# Antibody Fv variants against glutamyl-tRNA amidotransferase

The target is glutamyl-tRNA amidotransferase, or possibly one domain of it.

Target sequence: MTILDRLNADLKTAMRSRDAERLSTLRMAISAMTYRRIERNEQLSEEDQADVLRKQVKQRDDAIEEFTKGGRPELAAKELREREILSTYLPAELTPEELRAQVHQMLAPLGQPLAFGAAMKAVMAQLKDRASGKAIQEAVREALAAKQA

Starting Fv: VH: DVQLQESGPSLVKPSQTLSLTCSVTGDSITDDFWSWIRKFPGNRLEYMGYVIDDDFPFYNPSLKSRISITRDTSKNQYYLDLNSVTTEDTATYYCANFDGIYWGQGTLVTVSA VL: DIVLTQSPATLSVTPGNSVSLSCRASQSIYKNLHWYQQKSHESPRLLIKYASERISGIPSRFRGRGRGTRFRLSINSVETEDFGMYFCQQAAGESLTFGGGTKLEIK

Folding the sequences together gives this model.
């Protein structure tokens, strides 16, 4: 089942149960998928669908920060609930331990010496959606230091 | 290019069923949700309902006992049936995708004795 | 149902001047508000989705803003092609509803 297939199935469930907040959130995500497909004039891959959702999550993260700074905690809480709903359709973020392990595993077969930029490019291609850029950066530095030791 | 075209009668008598077809070209109807919207004299718009897939519809509650929206994926068409019409159902009827990016040109349907 | 109240009902403007159209929701709809234009004898045209996201191909003089219950559509330097009806539509509730519209006409 693709992400879009899961969103559509859960939309029907939200309609039957009259869960208005979930319904509105899922409609927005599905509409974002539809608009992206129309812009590209082709079907969305699983990776494309995840990219659409990650942008939707980021918009809510930005709104949470804005409402928190503006002293509007009720609005920030609504944004957080929507963010949490959307996040269930994305791969879980890696723990720091899992991230270090995966970065080490990805860099192990690459030869020495390995430049930071080349290592970052390789790791970001696979893990940009599973951890923050800062966390990936730290894990890559740690792994490269270990290879030199 | 995606195109939508409404077809059906322009005149319907009171108490009859209004039946319209939306023909979609340039895209598969399985890739989107599909809506019917109407504009009354006086420029008021009403969202009548939409269909998701496998005939999973949502209907405006003001119409729910009278309206049916269905689709036929083999013909790439979807349909509106509105039962027991009155002169108050006189309107221009539009088919559109759910997000309102694609619209048909609209068809005026007059309900008159 | 969520009620959308558009104001003013009619707005007269000389081309070149700027205008702002209002849409107010009876309850919070977050950003779930879309703006349509409909000219005489044409189908509705989506201008802005989700309060502020301009649709590809819509001129930059159209800008949307708002969140919650209060929304505005601004048209900077109105052109003769901009005259017609403008509708807001909400997608937050189980039912999808339109506002009553604002007619933009030449002064």
């Amino acid at each position: 089942m693709t992400i879009l297939d899961r969103l559509n199935a859960d939309l029907k469930t939200a309609m039957r149960s009259r869960d208005a907040e979930r319904l509105s959130t899922l409609r927005m995500a599905i509409s974002a998928m539809t608009y992206r497909r129309i812009e590209r004039n082709e079907q969305l891959s699983e990776e494309d669908q995840a990219d659409v959702l990650r942008k939707q999550v980021k918009q809510r993260d930005d709104a949470i920060e804005e409402f928190t700074k503006g002293g509007r905690p009720e609005l920030a809480a609504k944004e957080l609930r929507e963010r949490e709903i959307l996040s269930t359709y994305l791969p879980a973020e890696l723990t720091p331990e899992e991230l270090r392990a995966q970065v080490h595993q990805m860099l192990a077969p690459l030869g020495q010496p390995l430049a930071f930029g080349a290592a970052m490019k390789a790791v970001m291609a696979q893990l940009k959606d599973r951890a923050s850029g800062k966390a990936i950066q730290e894990a890559v530095r740690e792994a490269l230091a270990a290879k030199q030791a | 290019d995606v195109q939508l075209q409404e077809s059906g009668p322009s005149l319907v008598k009171p108490s009859q069923t209004l039946s319209l077809t939306c023909s979609v070209t340039g895209d598969s109807i399985t890739d989107d949700f599909w809506s019917w919207i109407r504009k009354f004299p006086g420029n008021r718009l009403e969202y009548m309902g939409y269909v998701i897939d496998d005939d999973f519809p949502f209907y405006n509650p003001s119409l729910k006992s009278r309206i049916s929206i269905t689709r036929d994926t083999s013909k790439n068409q979807y349909y509106l049936d509105l039962n027991s019409v009155t002169t108050e159902d006189t309107a221009t009827y539009y088919c559109a995708n759910f997000d309102g990016i694609y619209w048909g040109q609209g068809t005026l349907v007059t309900v008159s004795a | 149902d969520i009620v959308l109240t558009q104001s003013p009902a009619t707005l007269s403007v000389t081309p070149g001047n700027s205008v702002s159209l209002s849409c107010r929701a009876s309850q919070s709809i977050y950003k779930n508000l879309h703006w349509y234009q409909q000219k005489s004898h044409e189908s509705p045209r989506l201008l802005i989705k989700y309060a502020s996201e301009r649709i590809s191909g819509i001129p930059s003089r159209f800008r949307g803003r708002g969140r919650g219950t209060r929304f505005r559509l601004s048209i900077n330097s109105v052109e003769t092609e901009d005259f017609g009806m403008y509708f807001c539509q909400q997608a937050a509730g189980e039912s999808l509803t339109f506002g009553g519209g604002t007619k933009l006409e030449i002064k």

All structures and binding outcomes here are computational predictions, and none comes from an assay.

## CDR-H1 and the contacts around Arg27

The first variant has serine in place of HC Asp31 and aspartate in place of LC Ala91. (HC and LC mark the binder's heavy and light chains, each numbered sequentially, and unmarked residues are the target's.) HC Asp31 hydrogen-bonds to Gln43 and has a backbone hydrogen bond with Arg37, while LC Ala91 only grazes Ser24 and Arg27.

Predicted affinity decreases sharply relative to the template, meaning the best design so far, which at this point is the starting Fv. The variant cannot be placed reliably on the target. Burying a carboxylate at LC 91 could be costly even near an arginine, but this pair does not separate the two replacements.

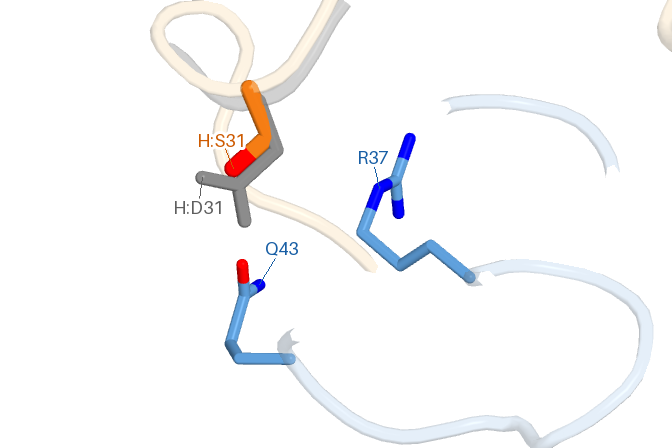
Serine in place of HC Asp31 near Arg37 and Gln43, with the old side chain gray, the new one orange and target residues blue, as in all the close-ups. Throughout, dashed lines are the polar contacts of just the one model drawn; a bond that most other predictions lack is treated as absent in the text.

Next come leucine in place of HC Phe33 and tyrosine in place of LC Lys49. The phenylalanine rests against Asn8, Leu11 and Ile30, and the lysine, a framework residue, lies along Tyr35.

Predicted affinity decreases, and the binding geometry becomes uncertain. Leucine may fill the hydrophobic patch less completely than a ring does, or the new tyrosine may crowd Tyr35. Neither replacement is kept.

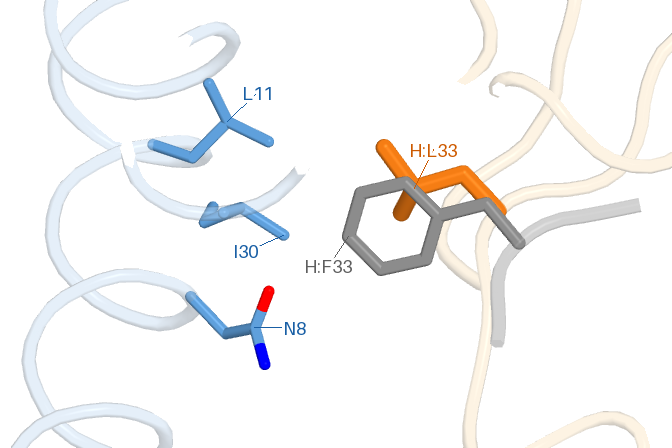
Leucine in place of HC Phe33, shown with Asn8, Leu11 and Ile30.

Within CDR-L3, a variant puts valine in place of LC Gly93 and aspartate in place of LC Leu96. The glycine's backbone hydrogen-bonds to Arg27, which the leucine just brushes.

The result is a large decrease in predicted affinity, with no dependable model of the complex. Glycine allows backbone angles that a branched valine resists, so the loop may lose the shape that receives Arg27. A charge at LC 96, near where the two chains meet, could also be disruptive.

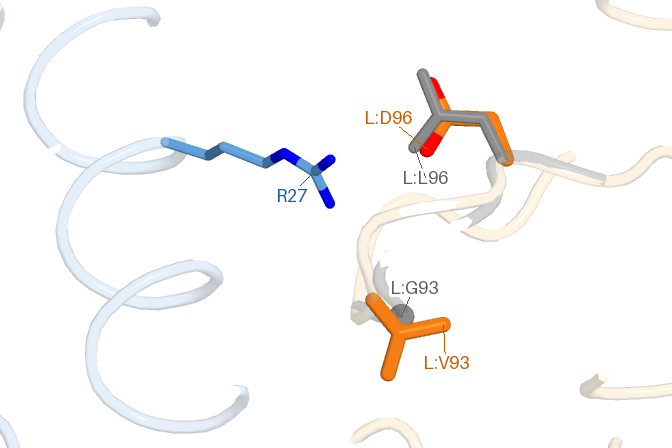
Valine in place of LC Gly93 and aspartate in place of LC Leu96 near Arg27, with the variant superimposed on the template's pose.

Proline in place of HC Asp32 is paired with phenylalanine in place of LC Glu53. The aspartate forms a salt bridge with Arg37, whereas the glutamate makes only marginal contact with Gln59.

Here predicted affinity decreases, and the Fv finds no well-defined position. Proline removes a partner for Arg37 and restricts the CDR-H1 backbone, which offers a plausible explanation, although the phenylalanine may contribute. The template stands.

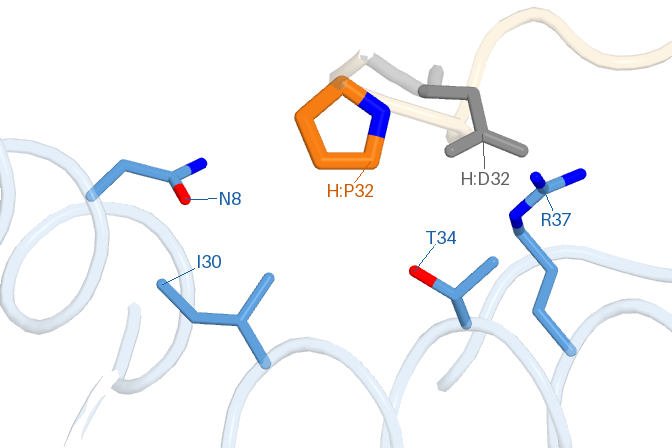
Proline in place of HC Asp32 with Asn8, Ile30, Thr34 and Arg37, the variant overlaid on the template's pose.

Another variant carries glycine in place of HC Asp27 and methionine in place of LC Ala91. HC Asp27 also forms a salt bridge with Arg37, and the alanine sits at the fringe of Ser24 and Arg27.

Predicted affinity decreases, so the pair is dropped. The Fv adopts a different pose, in which HC Gly27 has no lasting target contact and LC Met91 makes a backbone-to-backbone hydrogen bond with Ala115. Losing a charge pair, adding bulk near Arg27, or both may disfavor the original arrangement.

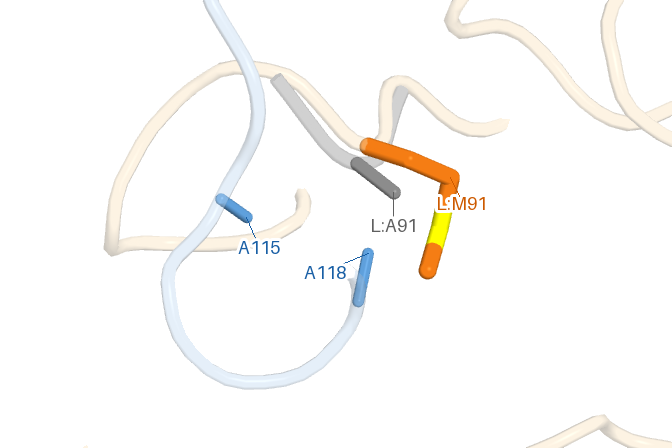
Methionine in place of LC Ala91 beside Ala115 and Ala118, with the template superimposed on the variant's pose.

## The face bearing Met28, Tyr35 and Ile38

Leucine in place of HC Ile101 comes with methionine in place of LC Leu96. The isoleucine, in CDR-H3, nestles against Tyr35 and Ile38, while LC Leu96 lightly touches Arg27.

Predicted affinity decreases steeply, and no trustworthy pose emerges. Both replacements preserve hydrophobic character, so shape may be the issue: leucine branches farther from the backbone than isoleucine, and methionine is more flexible than leucine. The contacts do not settle the cause.

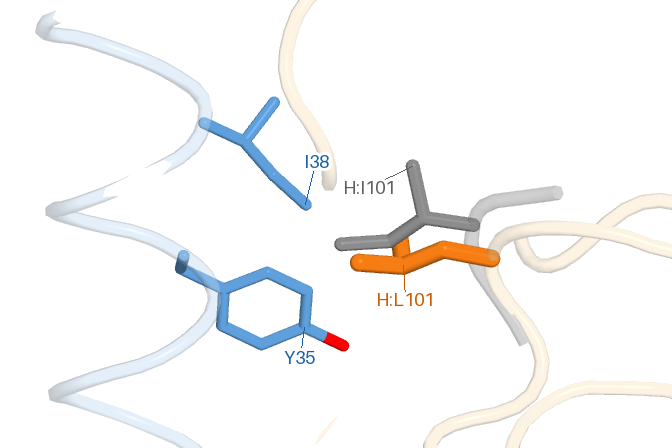
Leucine in place of HC Ile101, next to Tyr35 and Ile38.

The following variant has arginine in place of LC Lys49 and tryptophan in place of LC Tyr50. The lysine contacts Tyr35, and the tyrosine leans on Met28 while hydrogen-bonding to Ser31.

Predicted affinity is essentially unchanged, and the template is retained. LC Arg49 still lies against Tyr35 and LC Trp50 still covers Met28. The tyrosine's bond to Ser31 disappears, as does a hydrogen bond from HC Tyr50 to Arg27. Keeping the side-chain packing appears to be enough here.

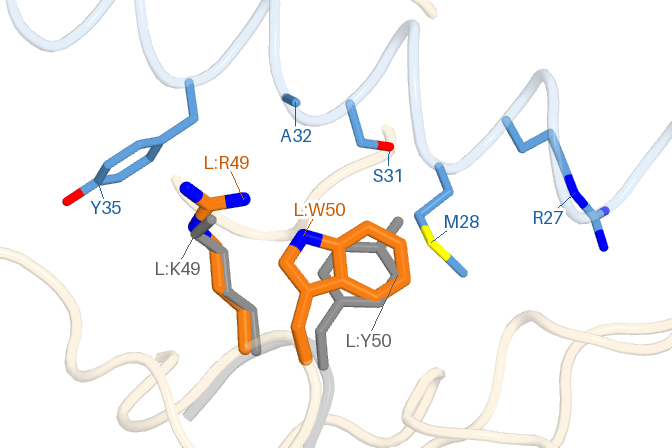
Arginine in place of LC Lys49 and tryptophan in place of LC Tyr50, with Arg27, Met28, Ser31, Ala32 and Tyr35.

## The Met15 patch and CDR-L3

Glutamine in place of HC Asp31 is combined with isoleucine in place of HC Phe56. The aspartate position bonds to Arg37 and Gln43, and the phenylalanine, in CDR-H2, spreads across Lys12, Met15 and Arg16.

This pair brings a large decrease in predicted affinity and leaves the pose unresolved. A flat ring suits a surface formed by methionine and the long stems of lysine and arginine, and isoleucine probably covers it less well. The glutamine's share is unknown.

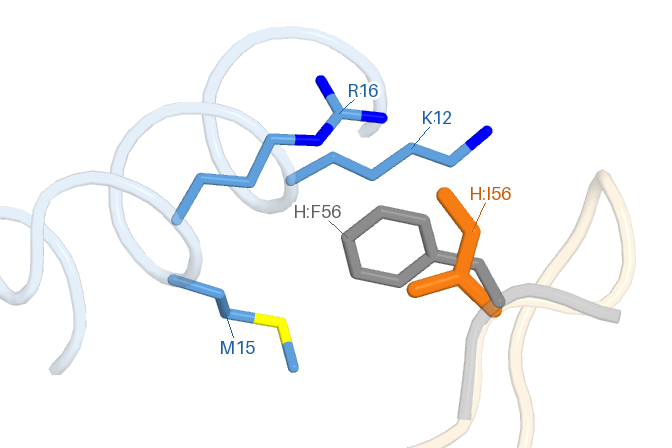
Isoleucine in place of HC Phe56 with Lys12, Met15 and Arg16, the variant overlaid on the template's pose.

Back in CDR-L3, a variant has glutamine in place of LC Ala92 and phenylalanine in place of LC Leu96. The alanine skims Ala20, Ser24 and Arg27, and the leucine has only slight contact with Arg27.

Predicted affinity holds about level, and neither replacement carries forward. LC Gln92 makes a backbone hydrogen bond with Arg27, LC Phe96 settles against the same arginine, and HC Asp54 gains a salt bridge to Lys12. Meanwhile HC Tyr50 loses its bond to Arg27 and HC Ile52 leaves Met15, so gains and losses may cancel.

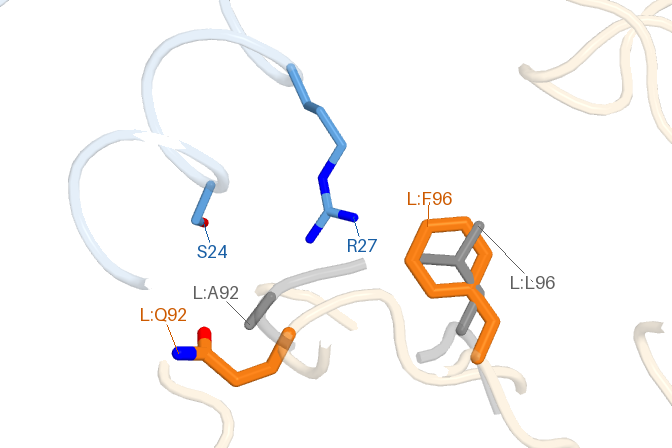
Glutamine in place of LC Ala92 and phenylalanine in place of LC Leu96, shown with Ser24 and Arg27.

Tryptophan in place of HC Phe56 is tested alongside leucine in place of LC Ile55. The original residues contact separate helices: the phenylalanine at Lys12, Met15 and Arg16, and the isoleucine at Tyr35.

Predicted affinity decreases greatly, with no credible docking of the Fv. Variants with a smaller and a larger side chain at HC 56 both fare badly, which suggests that phenylalanine fits closely. Each carries a second replacement, however, so this remains an inference.

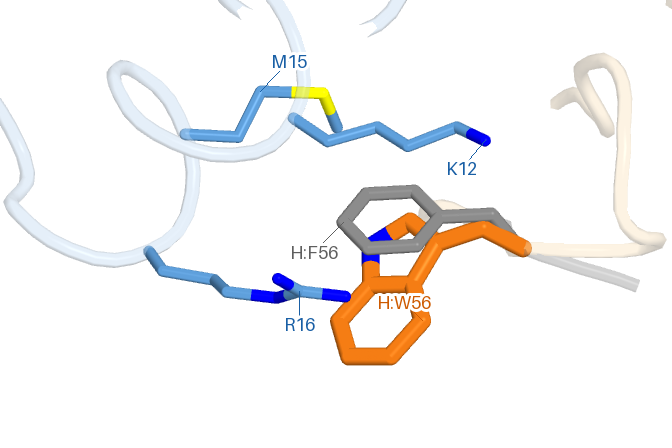
Tryptophan in place of HC Phe56, beside Lys12, Met15 and Arg16.

## Contacts at Ile38, Arg37 and Met28

A further variant puts tryptophan in place of HC Tyr102 and aspartate in place of LC Ala91. The tyrosine sits against Ile38, and the alanine is just within reach of Ser24 and Arg27.

Predicted affinity decreases, the pose is uncertain, and the template remains. The larger ring might fit poorly at Ile38. Yet every variant that alters LC Ala91, whether to aspartate or methionine, loses ground, hinting that this position needs a small side chain.

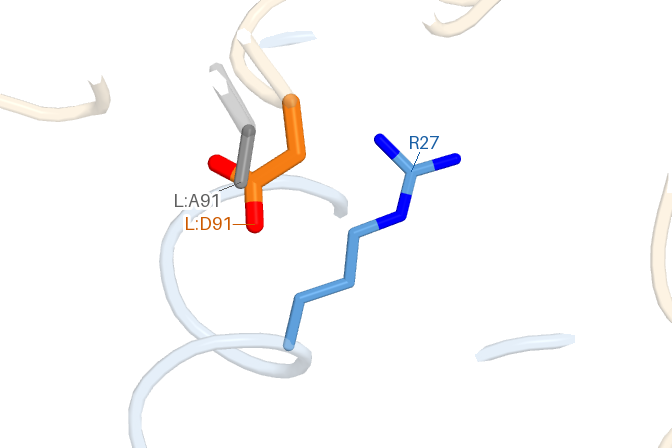
Aspartate in place of LC Ala91, shown with Arg27.

Valine in place of HC Asp31 accompanies isoleucine in place of LC Tyr50. The replaced residues hydrogen-bond to Arg37 and Gln43 (HC Asp31) and to Ser31 (LC Tyr50), and the tyrosine also contacts Met28.

There is no appreciable change in predicted affinity, so the pair is not adopted. HC Val31 loses the Gln43 bond but keeps the backbone bond with Arg37 and rests against that residue, while LC Ile50 retains only Met28. Elsewhere, HC Asp54 pairs with Lys12, HC Asp99 meets Tyr35 and LC Asn32 meets Met28. Contacts lapse between HC Tyr50 and Arg27, HC Ile52 and Met15, and LC Ile55 and Tyr35. Apparently HC 31 needs no charge and LC 50 needs no ring.

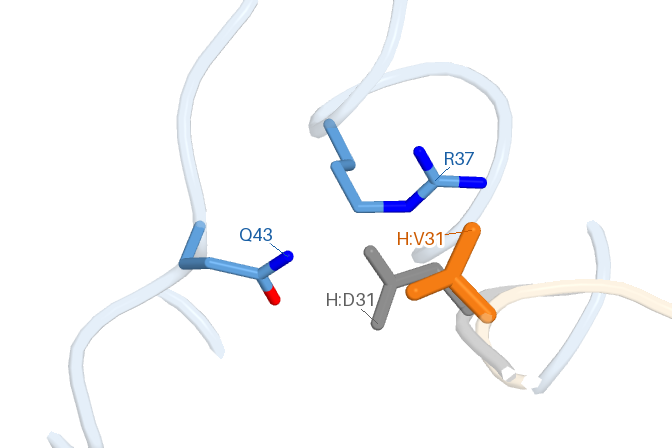
Valine in place of HC Asp31, with Arg37 and Gln43.

## The Arg18 loop and the Ser24 to Glu82 surface

The next pair is alanine in place of HC Pro57 and isoleucine in place of LC Glu94. The proline has a glancing contact with Met15, and the glutamate forms a salt bridge with Arg18.

Predicted affinity increases by a wide margin, and this variant becomes the template. LC Ile94 fits against Arg18 and Ala20 and makes a backbone hydrogen bond with Arg27, while HC Ala57 has no consistent target contact. An exposed salt bridge often yields little because water competes for both charges, so covering nonpolar surface may be worth more here. The alanine could also help indirectly by relaxing CDR-H2, and the two effects are not separated.

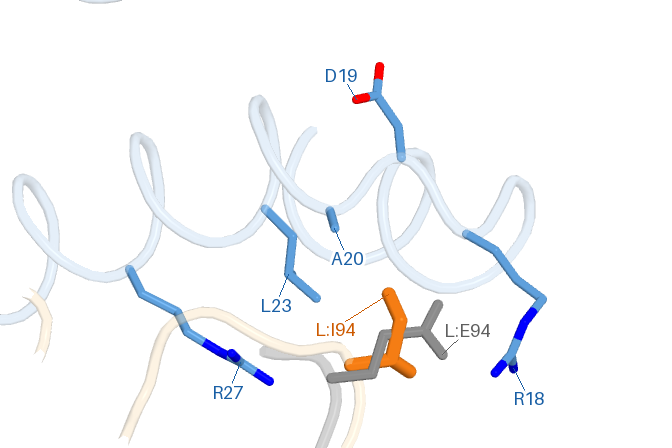
Isoleucine in place of LC Glu94, among Arg18, Asp19, Ala20, Leu23 and Arg27.

On this template, a variant has serine in place of HC Asp31 and tyrosine in place of LC Asn32. The aspartate bonds to Gln43 and, through a backbone contact, to Arg37. The asparagine scarcely reaches Ser24 and Met28.

Predicted affinity increases, and both replacements join the template. HC Ser31 preserves the aspartate's hydrogen bonds. LC Tyr32 lies against Ser24 and Met28 and hydrogen-bonds to Glu82, although LC Lys31 now comes near the like-charged Arg60. A ring that fills space and ends in a hydroxyl suits this mixed surface and may explain the gain, though it is not tested alone. Serine's acceptability here also points to LC Asp91 as the likelier problem in the first variant.

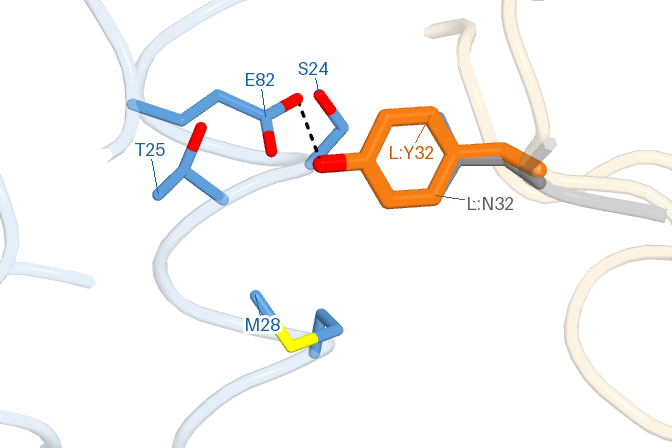
Tyrosine in place of LC Asn32, with Ser24, Thr25, Met28 and Glu82.

Methionine in place of HC Phe58 is then combined with histidine in place of LC Ile94. The phenylalanine presses on Met15, and in the current template the isoleucine contacts Arg18, Ala20 and Leu23.

A large decrease in predicted affinity rules this pair out. HC Met58 merely grazes Ala20, and LC His94 has only a faint contact with Lys78. HC Phe33 also parts from Asn8, LC Tyr30 loses its packing against Glu79, and LC Arg67 leaves Phe67. Altering two neighboring hydrophobic contacts at once seems to let the whole Fv shift.

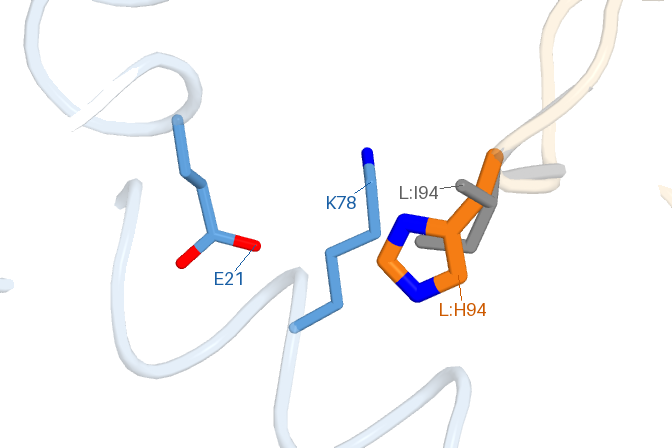
Histidine in place of LC Ile94 with Glu21 and Lys78, the template superimposed on the variant's pose.

## CDR-H3 at Ile38 and CDR-L3 at Arg27

Aspartate in place of HC Tyr102 comes with phenylalanine in place of LC Leu96. The tyrosine covers Ile38, and the leucine sits at the edge of Arg27.

Predicted affinity decreases substantially, leaving the template as it is. HC Asp102 makes no sustained target contact, while LC Phe96 again lies against Arg27. Since that phenylalanine is tolerated in an earlier variant, the likelier cause is exchanging an aromatic ring for a short, charged group beside Ile38.

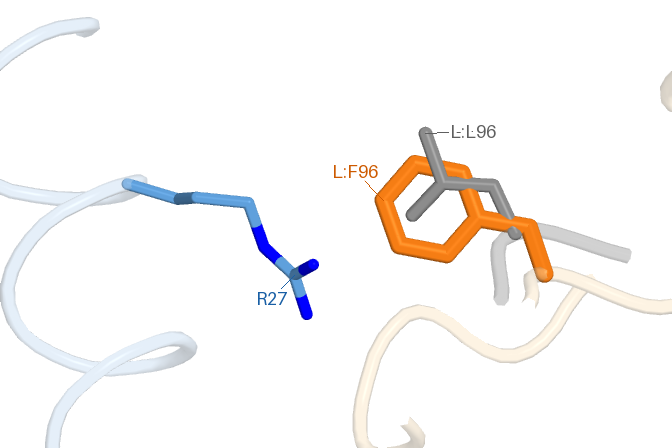
Phenylalanine in place of LC Leu96, next to Arg27.

## The complex as a whole

The best design has serine in place of HC Asp31, alanine in place of HC Pro57, tyrosine in place of LC Asn32 and isoleucine in place of LC Glu94. Its predicted affinity is far higher than that of the starting Fv, and its interface is modelled with confidence.

Final Fv: VH: DVQLQESGPSLVKPSQTLSLTCSVTGDSITSDFWSWIRKFPGNRLEYMGYVIDDDFAFYNPSLKSRISITRDTSKNQYYLDLNSVTTEDTATYYCANFDGIYWGQGTLVTVSA VL: DIVLTQSPATLSVTPGNSVSLSCRASQSIYKYLHWYQQKSHESPRLLIKYASERISGIPSRFRGRGRGTRFRLSINSVETEDFGMYFCQQAAGISLTFGGGTKLEIK

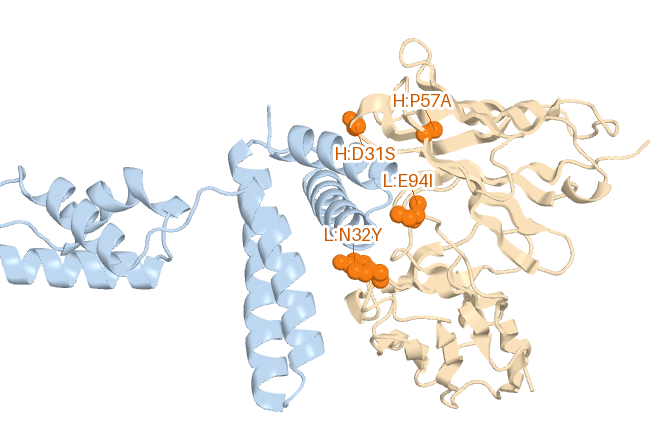
The whole final complex, with the target pale blue, the binder pale orange and the side chains that differ from the start as orange spheres.

## What this target wants from a binder

The predictions favor well-fitted hydrophobic side chains across the target's helices, though paired replacements make each assignment provisional. HC Phe33 covers Asn8, Leu11 and Ile30. HC Phe56 and HC Phe58 cover the Met15 patch, helped by HC Tyr50 and HC Ile52. HC Ile101 and HC Tyr102 serve Tyr35 and Ile38, and HC Phe98 lies against Arg27.

On the light chain, the favored design has an aliphatic side chain at LC 94 for Arg18, Ala20 and Leu23, and a tyrosine at LC 32 that links Ser24 and Met28 to Glu82. Small residues at LC 91 and LC 93 make backbone hydrogen bonds with Arg27.

Charge pairs complete the modelled interface: HC Asp27 and HC Asp32 with Arg37, HC Asp53 with Lys12, LC Lys31 with Glu82, and LC Arg67 with Glu79. HC 31 is more forgiving, accepting aspartate, serine or valine, and LC 50 accepts several large side chains against Met28.

The predictions argue against resizing the heavy chain's contacting phenylalanines, removing the acidic partners of Arg37 at HC 27 and HC 32, or enlarging LC 91 and LC 93. They also disfavor aspartate at LC 91, LC 96 or HC 102. A nearby arginine is not reason enough to add an acid, since the favored design meets Arg18 and Arg27 with nonpolar side chains and backbone hydrogen bonds.